# Substitutions in a minibinder against an ACT domain-containing protein

The binder covers two adjoining features of its target, an ACT domain-containing protein. One is an exposed strand edge that offers backbone hydrogen bonds. The other is a helix and the loop leading into it, with hydrophobic side chains lying between helix and strand.

Target sequence: MAVTKQLSIMLENRGGAFALLCSKFAEKAINILGLMVPDQTGVAPVRLVVSSHEAAKKTLDDLNLKFSEEDVLLVQLSDRPGALGKLTRKLADRDIDLKYAYGTILKGAGRATVVLAVSDIEGAEKIAR

Starting binder, 63 residues: SDAIPYENAPAFDEDGNVLPVLEIFFEDDVLYARVRKSPDTIVRVPLDSAHDYGIVGWSFERR

A model of the two together, with the target as the first chain:
């Protein structure tokens, strides 16, 4: 469990824009560790955590894409049910709001990587230790 | 049990298909998604082990 940087990328919700971004990341050997795509008709940003944050920022700059960065909690879950539920309960017990979460299975890992956006990243980091 | 109000957020299967998520909720300290796998099939998926249900990506957001 660690605090890491998330990219929030402003993409027009039209066909192909995200696929092009993914292909550009693949060209640079940048792995997507977690991905949250908003509904297909919204204007909300695409959220992701990547293996090479600085390389991803360079790629976004080269594509003239607008983005922002946020601190998030990156968590690898055990393969036992309830690990995520216990974590979210610990956050609630400390009055830390869970704003959003997303999970992605890493190829070959056998378990999910979860990204949590919380109201108090410093408080959440202490729970994660 | 402990339903949490969430925006609709997609899930993804191994083939890259987008699957609607109807609800996110707690039951016995496990966080679940209610996922529509097909027009006639809705399943309750524990998020910790979503890959056992063919789900490789999921998300939710509180309002």
């Amino acid at each position: 469990m660690a605090v890491t940087k998330q990219l929030s990328i402003m993409l027009e919700n039209r066909g192909g824009a995200f696929a092009l971004l993914c292909s550009k990341f693949a060209e640079k050997a940048i792995n997507i560790l977690g991905l949250m795509v908003p509904d297909q008709t919204g204007v909300a940003p695409v959220r992701l955590v990547v293996s090479s944050h600085e390389a991803a920022k360079k790629t976004l700059d080269d594509l003239n894409l607008k983005f922002s960065e946020e601190d998030v909690l990156l968590v690898q879950l055990s393969d036992r049910p309830g690990a995520l539920g216990k974590l979210t309960r610990k956050l609630a017990d400390r009055d830390i709001d869970l704003k959003y979460a997303y999970g992605t299975i890493l190829k070959g890992a056998g378990r999910a990587t979860v990204v949590l956006a919380v109201s108090d990243i410093e408080g959440a980091e202490k729970i994660a230790r | 049990s402990d339903a949490i109000p969430y925006e609709n957020a997609p899930a993804f299967d191994e083939d890259g298909n987008v699957l609607p998520v109807l609800e996110i909720f707690f039951e016995d300290d496990v966080l679940y998604a209610r996922v529509r796998k097909s027009p006639d099939t809705i399943v309750r998926v524990p998020l910790d082990s979503a890959h056992d249900y063919g789900i490789v990506g999921w998300s939710f957001e509180r309002r």

All structures and changes in binding described here are computed, not measured. Each design substitutes residues in the current lead, the best binder so far.

## Design 1: V18P/W58F/F60L

In the starting binder, Trp58 packs against target Leu84, Ala101, Tyr102, Gly103 and Val114, and Phe60 against target Leu98 and Ala101. Their backbones pair with the target strand. Binder Val18 only grazes target Gln40.

The binder with V18P/W58F/F60L is predicted to bind far less avidly than the starting sequence. No reliable pose emerges. Smaller side chains may underfill the interface, and proline may disrupt a binder strand, but these effects cannot be separated.

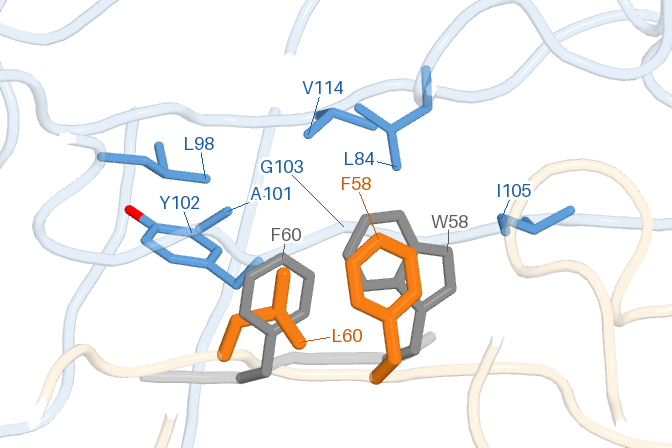
W58F/F60L near target Leu84, Leu98, Ala101 and Val114, with old side chains gray, new ones orange and target residues blue. In every panel, a dashed line is a polar contact in that particular model; a bond that most other predictions lack is treated as absent in the text.

## Design 2: F26Q/W58S

Binder Phe26 rests on target Gly85 in the helix, while Trp58 spans helix and strand.

All told, the F26Q/W58S variant is expected to bind much more weakly. It cannot be placed with confidence. Exchanging two aromatic rings for polar groups probably removes much of the buried hydrophobic surface.

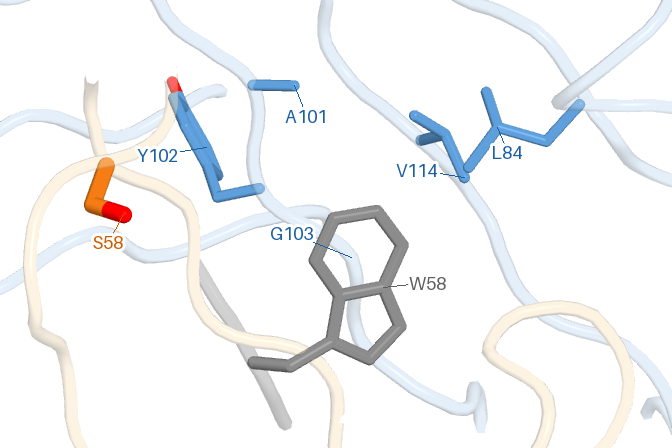
W58S, overlaid on the earlier pose, near target Leu84, Tyr102 and Val114.

## Design 3: N8R/F60L

Binder Asn8 sits in a loop without a lasting target contact, and Phe60 covers target Leu98 and Ala101.

Here N8R/F60L lowers predicted binding. Arg8 merely brushes target Asp39 and Gln40. Leu60 keeps the packing and backbone hydrogen bond with target Ala101 but loses Leu98, so leucine's shorter reach is the likelier cause.

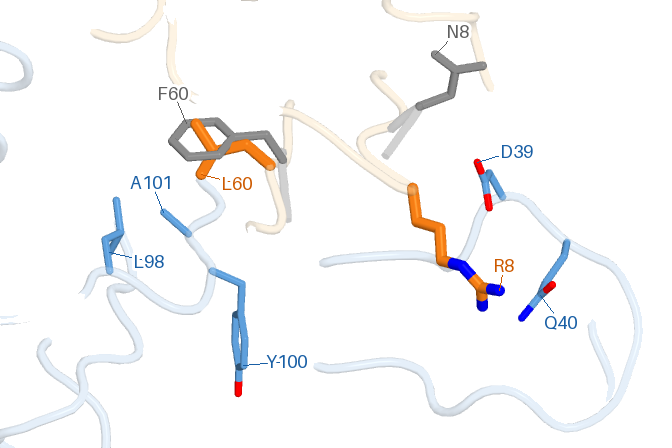
N8R/F60L with target Asp39, Gln40, Leu98 and Ala101.

## Design 4: P10Y/F26Q/D48K/E61G

Binder Asp48 hydrogen-bonds to the backbone of target Gly82, Ala83 and Leu84, where the helix begins. Binder Glu61 forms a salt bridge with target Arg47, Phe26 lies on target Gly85, and Pro10 skims target Val37.

The binder with these four substitutions should, by prediction, bind far less avidly than the current lead. Its pose is uncertain. A helix's first turn exposes amide groups that suit a carboxylate, so lysine is plausibly a poor match. Glycine also cannot keep the salt bridge.

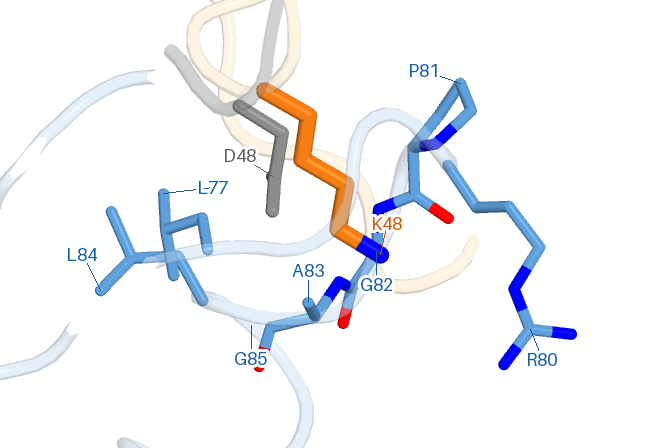
D48K, overlaid on the earlier pose, beside target Gly82, Ala83 and Leu84.

## Design 5: P10S/W58F

Binder Pro10 lies at the margin by target Val37, whereas Trp58 reaches target Leu84 and Val114 at the center.

All told, the P10S/W58F variant is modelled to bind more weakly. There is no dependable structure to inspect. Since Pro10 contributes little contact, the smaller ring at 58 is the main suspect.

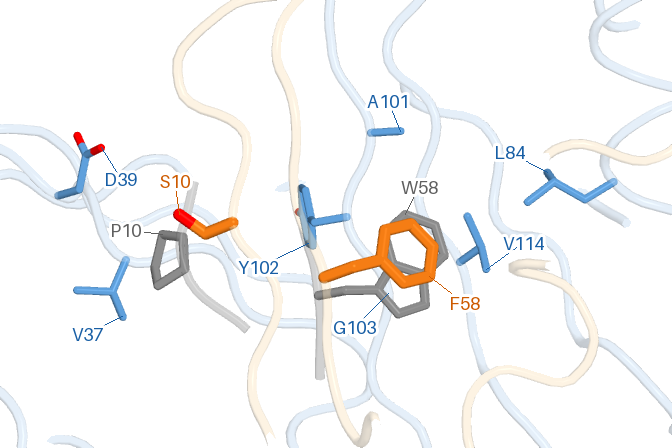
P10S/W58F with target Val37, Leu84 and Val114.

## Design 6: F26Y/S49I/V56T

Binder Phe26 touches target Gly85, loop residue Ser49 has no stable partner, and Val56 pairs through its backbone with target Ile105.

Here F26Y/S49I/V56T raises predicted binding, and this design becomes the current lead. Tyr26 keeps the Gly85 contact, packs against target Arg89 and hydrogen-bonds to target Thr88. Ile49 meets target Asp79, Arg80 and Pro81, while Thr56 preserves the strand pairing. Tyrosine's hydroxyl and the added loop packing could both contribute.

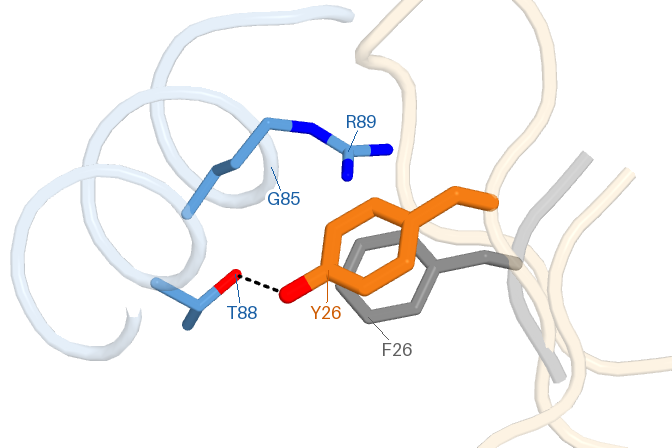
F26Y with target Gly85, Thr88 and Arg89.

## Design 7: L31M/P46K/L47F/R62T

Binder Leu31 packs against target Leu84, and Arg62 pairs with the backbone of target Lys99. Binder Pro46 lightly touches target Pro81, as Leu47 does target Leu77 and Leu84.

The binder with L31M/P46K/L47F/R62T is expected to bind far less avidly than the current lead. Crowding around target Leu84 is conceivable, but without a trustworthy pose the cause stays open.

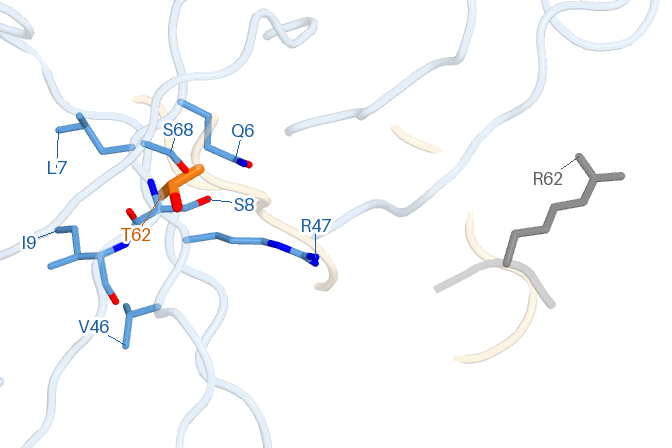
R62T, overlaid on the earlier pose, with target Gln6, Ser8, Val46 and Arg47.

## Design 8: D2E/P10A

In the current lead, Asp2 forms a salt bridge with target Arg89, and Pro10 makes no persistent contact.

All told, the D2E/P10A variant is predicted to bind more strongly, and both substitutions are carried forward. Glu2 keeps the salt bridge and Ala10 stays off the target, so the contacts do not explain the gain. Glutamate's extra length might ease the bridge's geometry.

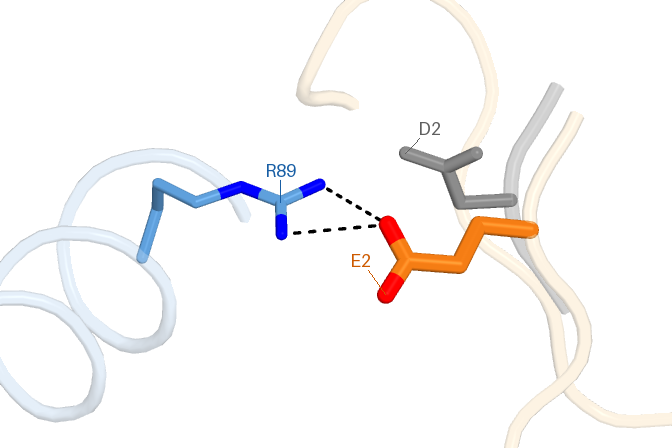
D2E with target Arg89.

## Design 9: Y26L/I49S/T56V

Binder Tyr26 engages target Gly85, Thr88 and Arg89. Ile49 covers the target loop from Asp79 to Pro81, and Thr56 pairs with and leans on target Ile105.

Here Y26L/I49S/T56V lowers computed binding. Leu26 touches only target Gly85, Ser49 leaves the loop uncovered, and Val56 retains just the backbone bond. Binder His51 also loses a hydrogen bond to target Gly110. Several small losses probably add up.

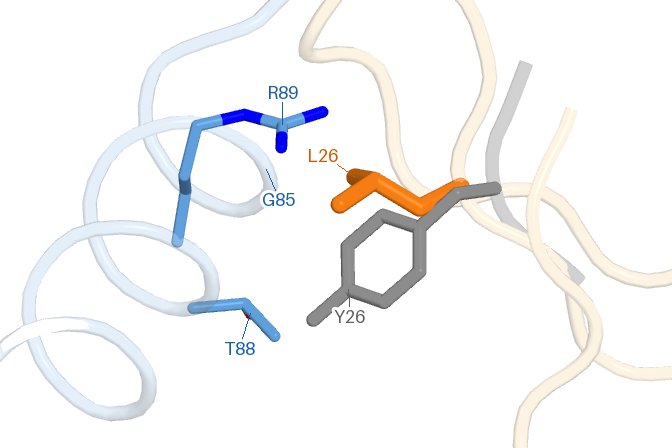
Y26L with target Gly85, Thr88 and Arg89.

## Design 10: I49A/H51S

Binder Ile49 lies along target Asp79, Arg80 and Pro81. Nearby, His51 contacts target Ile105 and bonds to the backbone of target Gly110.

The binder with I49A/H51S is predicted to bind about as avidly as the current lead, which stays in place. Ala49 still touches target Pro81, and Ser51 target Ile105. The contacts given up seem to matter little.

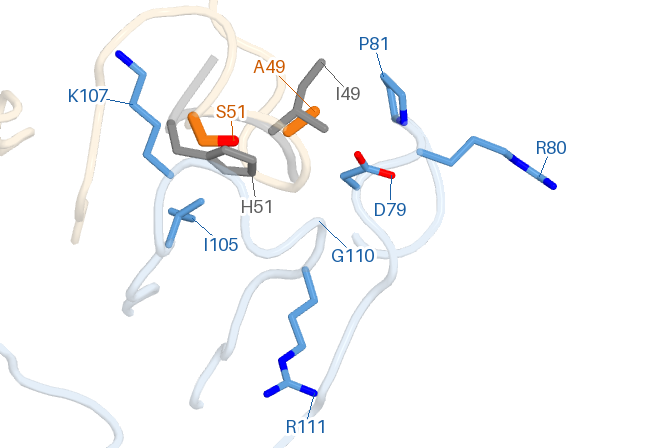
I49A/H51S with target Pro81, Ile105 and Gly110.

## Design 11: P46A/I49A/H51S

The same pair of substitutions is joined by one at binder Pro46, which grazes target Pro81.

All told, the P46A/I49A/H51S variant shows about the same predicted binding and is not kept. Ala46 remains in faint contact, Ala49 holds target Pro81, and Ser51 hardly reaches target Ile105. Binder Glu14 gains a salt bridge with target Lys107 while binder Asp48 loses packing against target Gly82, so small changes may cancel.

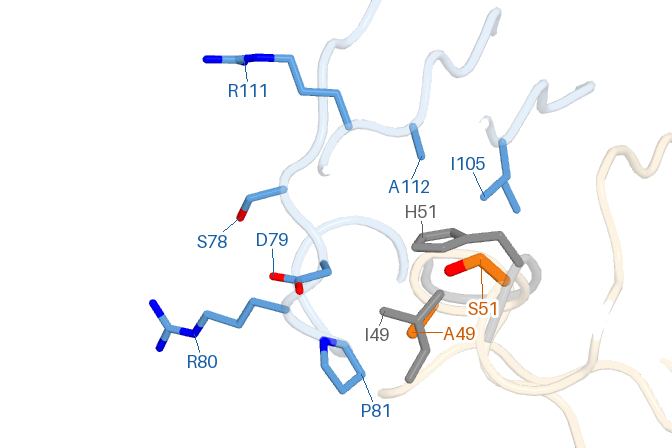
I49A/H51S with target Asp79, Arg80, Pro81 and Ile105.

## Design 12: E2D/Y26L/I49S

Binder Glu2 and Tyr26 both meet target Arg89, Tyr26 also bonds to target Thr88, and Ile49 covers the loop before the target helix.

Here E2D/Y26L/I49S lowers modelled binding. Asp2 loses the salt bridge, Ser49 the loop packing, and binder His51 its bond to target Gly110. Leu26 reaches target Gly85 and Arg89 but cannot bond to Thr88. Design 9 shares Y26L/I49S, which casts suspicion on that pair without separating its members.

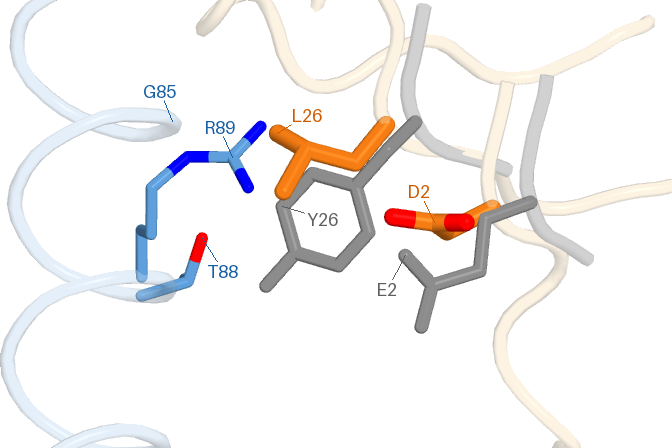
E2D/Y26L with target Gly85, Thr88 and Arg89.

## Design 13: E2P/A10L/D48S

Binder Glu2 pairs with target Arg89, Ala10 has no regular contact, and Asp48 caps the start of the target helix.

The binder with E2P/A10L/D48S is expected to bind about as avidly as the current lead and does not replace it. Pro2 gives up the salt bridge, but Leu10 finds target Val37 and Asp39, and Ser48 bonds to the backbone of target Arg80 and Pro81. Binder Val30, Pro46 and Leu47 gain packing nearby. These additions may offset the lost bridge and cap.

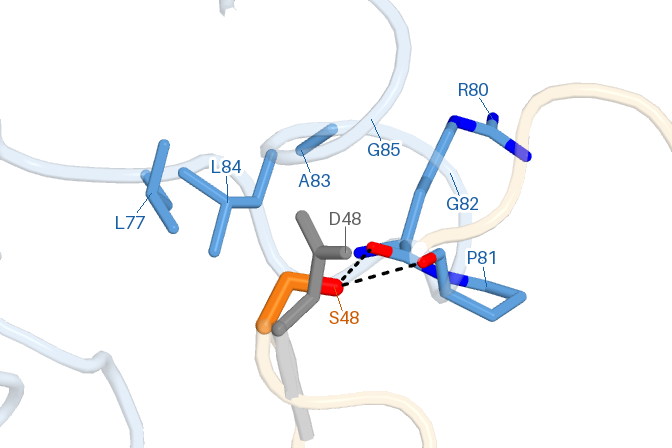
D48S with target Arg80, Pro81, Gly82, Ala83 and Leu84.

## Design 14: W58F/F60L

Binder Trp58 fills the space between target Leu84, Val114 and the strand edge, and Phe60 extends to target Leu98.

All told, the W58F/F60L variant is computed to bind far more weakly. Both backbone hydrogen bonds survive, but Phe58 packs only against target Gly103 and Leu60 only against target Ala101. A new bond from binder Tyr26 to the backbone of target Arg89 does not compensate. Strand pairing apparently needs large side chains to support it, consistent with designs 1, 3 and 5.

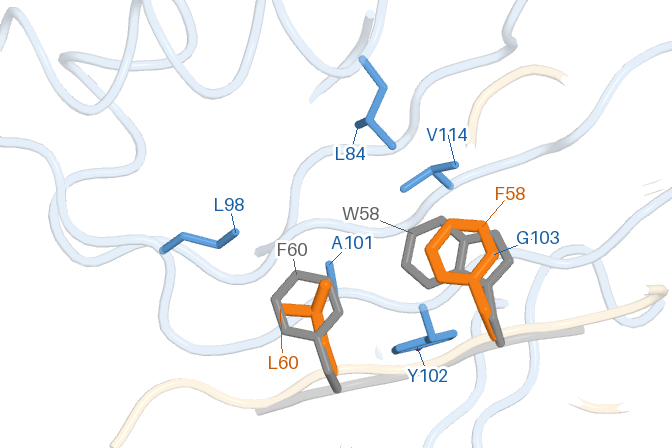
W58F/F60L with target Leu84, Leu98, Ala101, Gly103 and Val114.

## Design 15: V30I/P46M/F60N

Binder Val30 rests against target Pro81, which Pro46 only skims. Binder Phe60 sits on target Leu98 and Ala101.

Here V30I/P46M/F60N sharply lowers predicted binding, leaving no credible pose. A small polar amide at 60 probably suits the hydrophobic patch poorly, though added bulk near target Pro81 may also hurt.

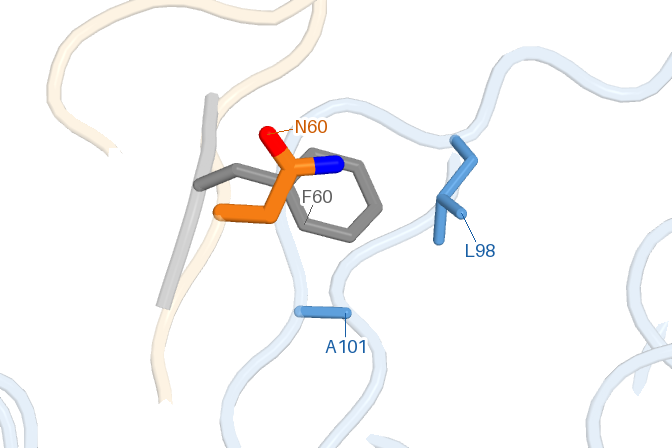
F60N with target Leu98 and Ala101.

## Design 16: Y6I/P46A/I49A/Y53N

Binder Tyr6 and Tyr53 occupy loops with no sustained target contact. Pro46 brushes target Pro81, and Ile49 covers target Asp79 through Pro81.

The binder with Y6I/P46A/I49A/Y53N is predicted to bind more avidly than the current lead and takes its place. Ala46 settles on target Pro81, Ala49 keeps target Arg80 and Pro81, and binder Leu47 now packs against target Leu84, although binder Asp48 loses packing against target Gly82.

Small residues may permit a closer fit, yet both alanines appear in design 11 without benefit. Replacing the tyrosines or retaining His51 may therefore matter, and the contacts do not settle which.

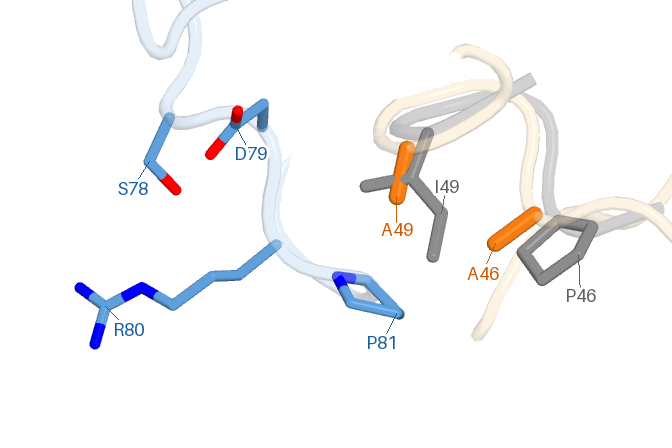
P46A/I49A with target Ser78, Asp79, Arg80 and Pro81.

## Design 17: L47N/F60K

Binder Leu47 contacts target Leu84, and Phe60 contacts target Leu98 and Ala101.

All told, the L47N/F60K variant is expected to bind much more weakly. Its placement is unresolved. Both substitutions bring polar groups to nonpolar surfaces, where shedding water is likely to be costly.

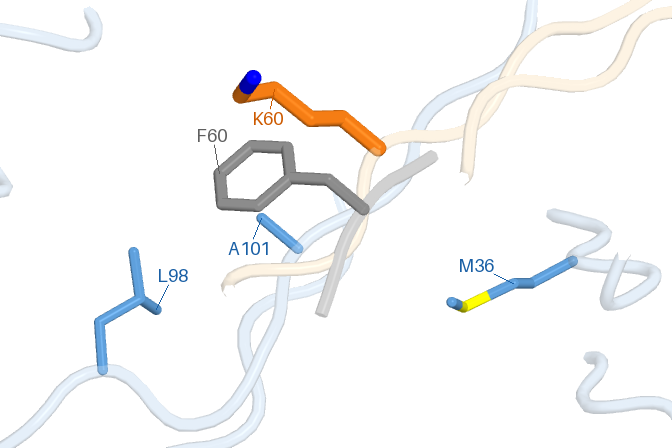
F60K with target Met36, Leu98 and Ala101.

## The resulting binder

Design 16 is the best overall and is predicted to bind far more strongly than the starting sequence. Relative to that sequence, it carries D2E/Y6I/P10A/F26Y/P46A/S49A/Y53N/V56T.

Final sequence: SEAIPIENAAAFDEDGNVLPVLEIFYEDDVLYARVRKSPDTIVRVALDAAHDNGITGWSFERR

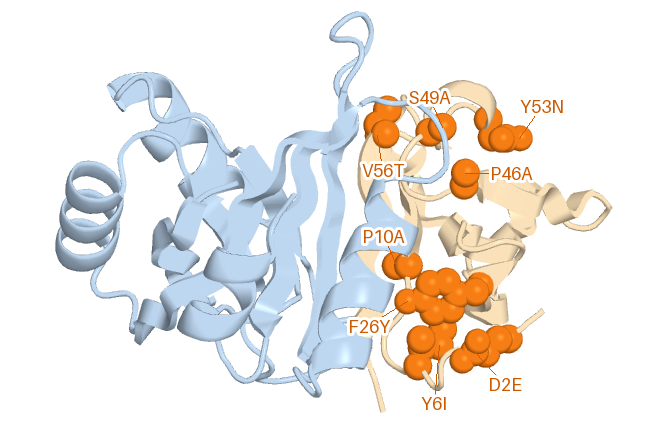
The whole final complex, with the target pale blue, the binder pale orange and side chains that differ from the start as orange spheres.

## What this target wants from a binder

The predictions favor a binder strand whose positions 56, 58, 60 and 62 pair with target Ile105, Gly103, Ala101 and Lys99. Large aromatics appear to anchor it, with Trp58 reaching target Leu84 and Val114, and Phe60 reaching target Leu98. Beside them, binder Glu61 complements target Arg47.

Along the helix, the favored designs place Tyr26 over target Gly85, hydrogen-bonded to target Thr88, and acidic residues at binder positions 2 and 29 near target Arg89. Binder Leu31 and Leu47 cover target Leu84. Binder Asp48 caps the helix, although serine is tolerated there alongside other substitutions. Alanine suffices at binder positions 46 and 49, facing target Pro81.

Above all, the predictions argue against smaller or polar residues at 58 and 60, since every design containing one fares worse. Less certainly, because the substitutions come in groups, they also disfavor lysine at 48, a polar residue at 47 and loss of the aromatic ring at 26.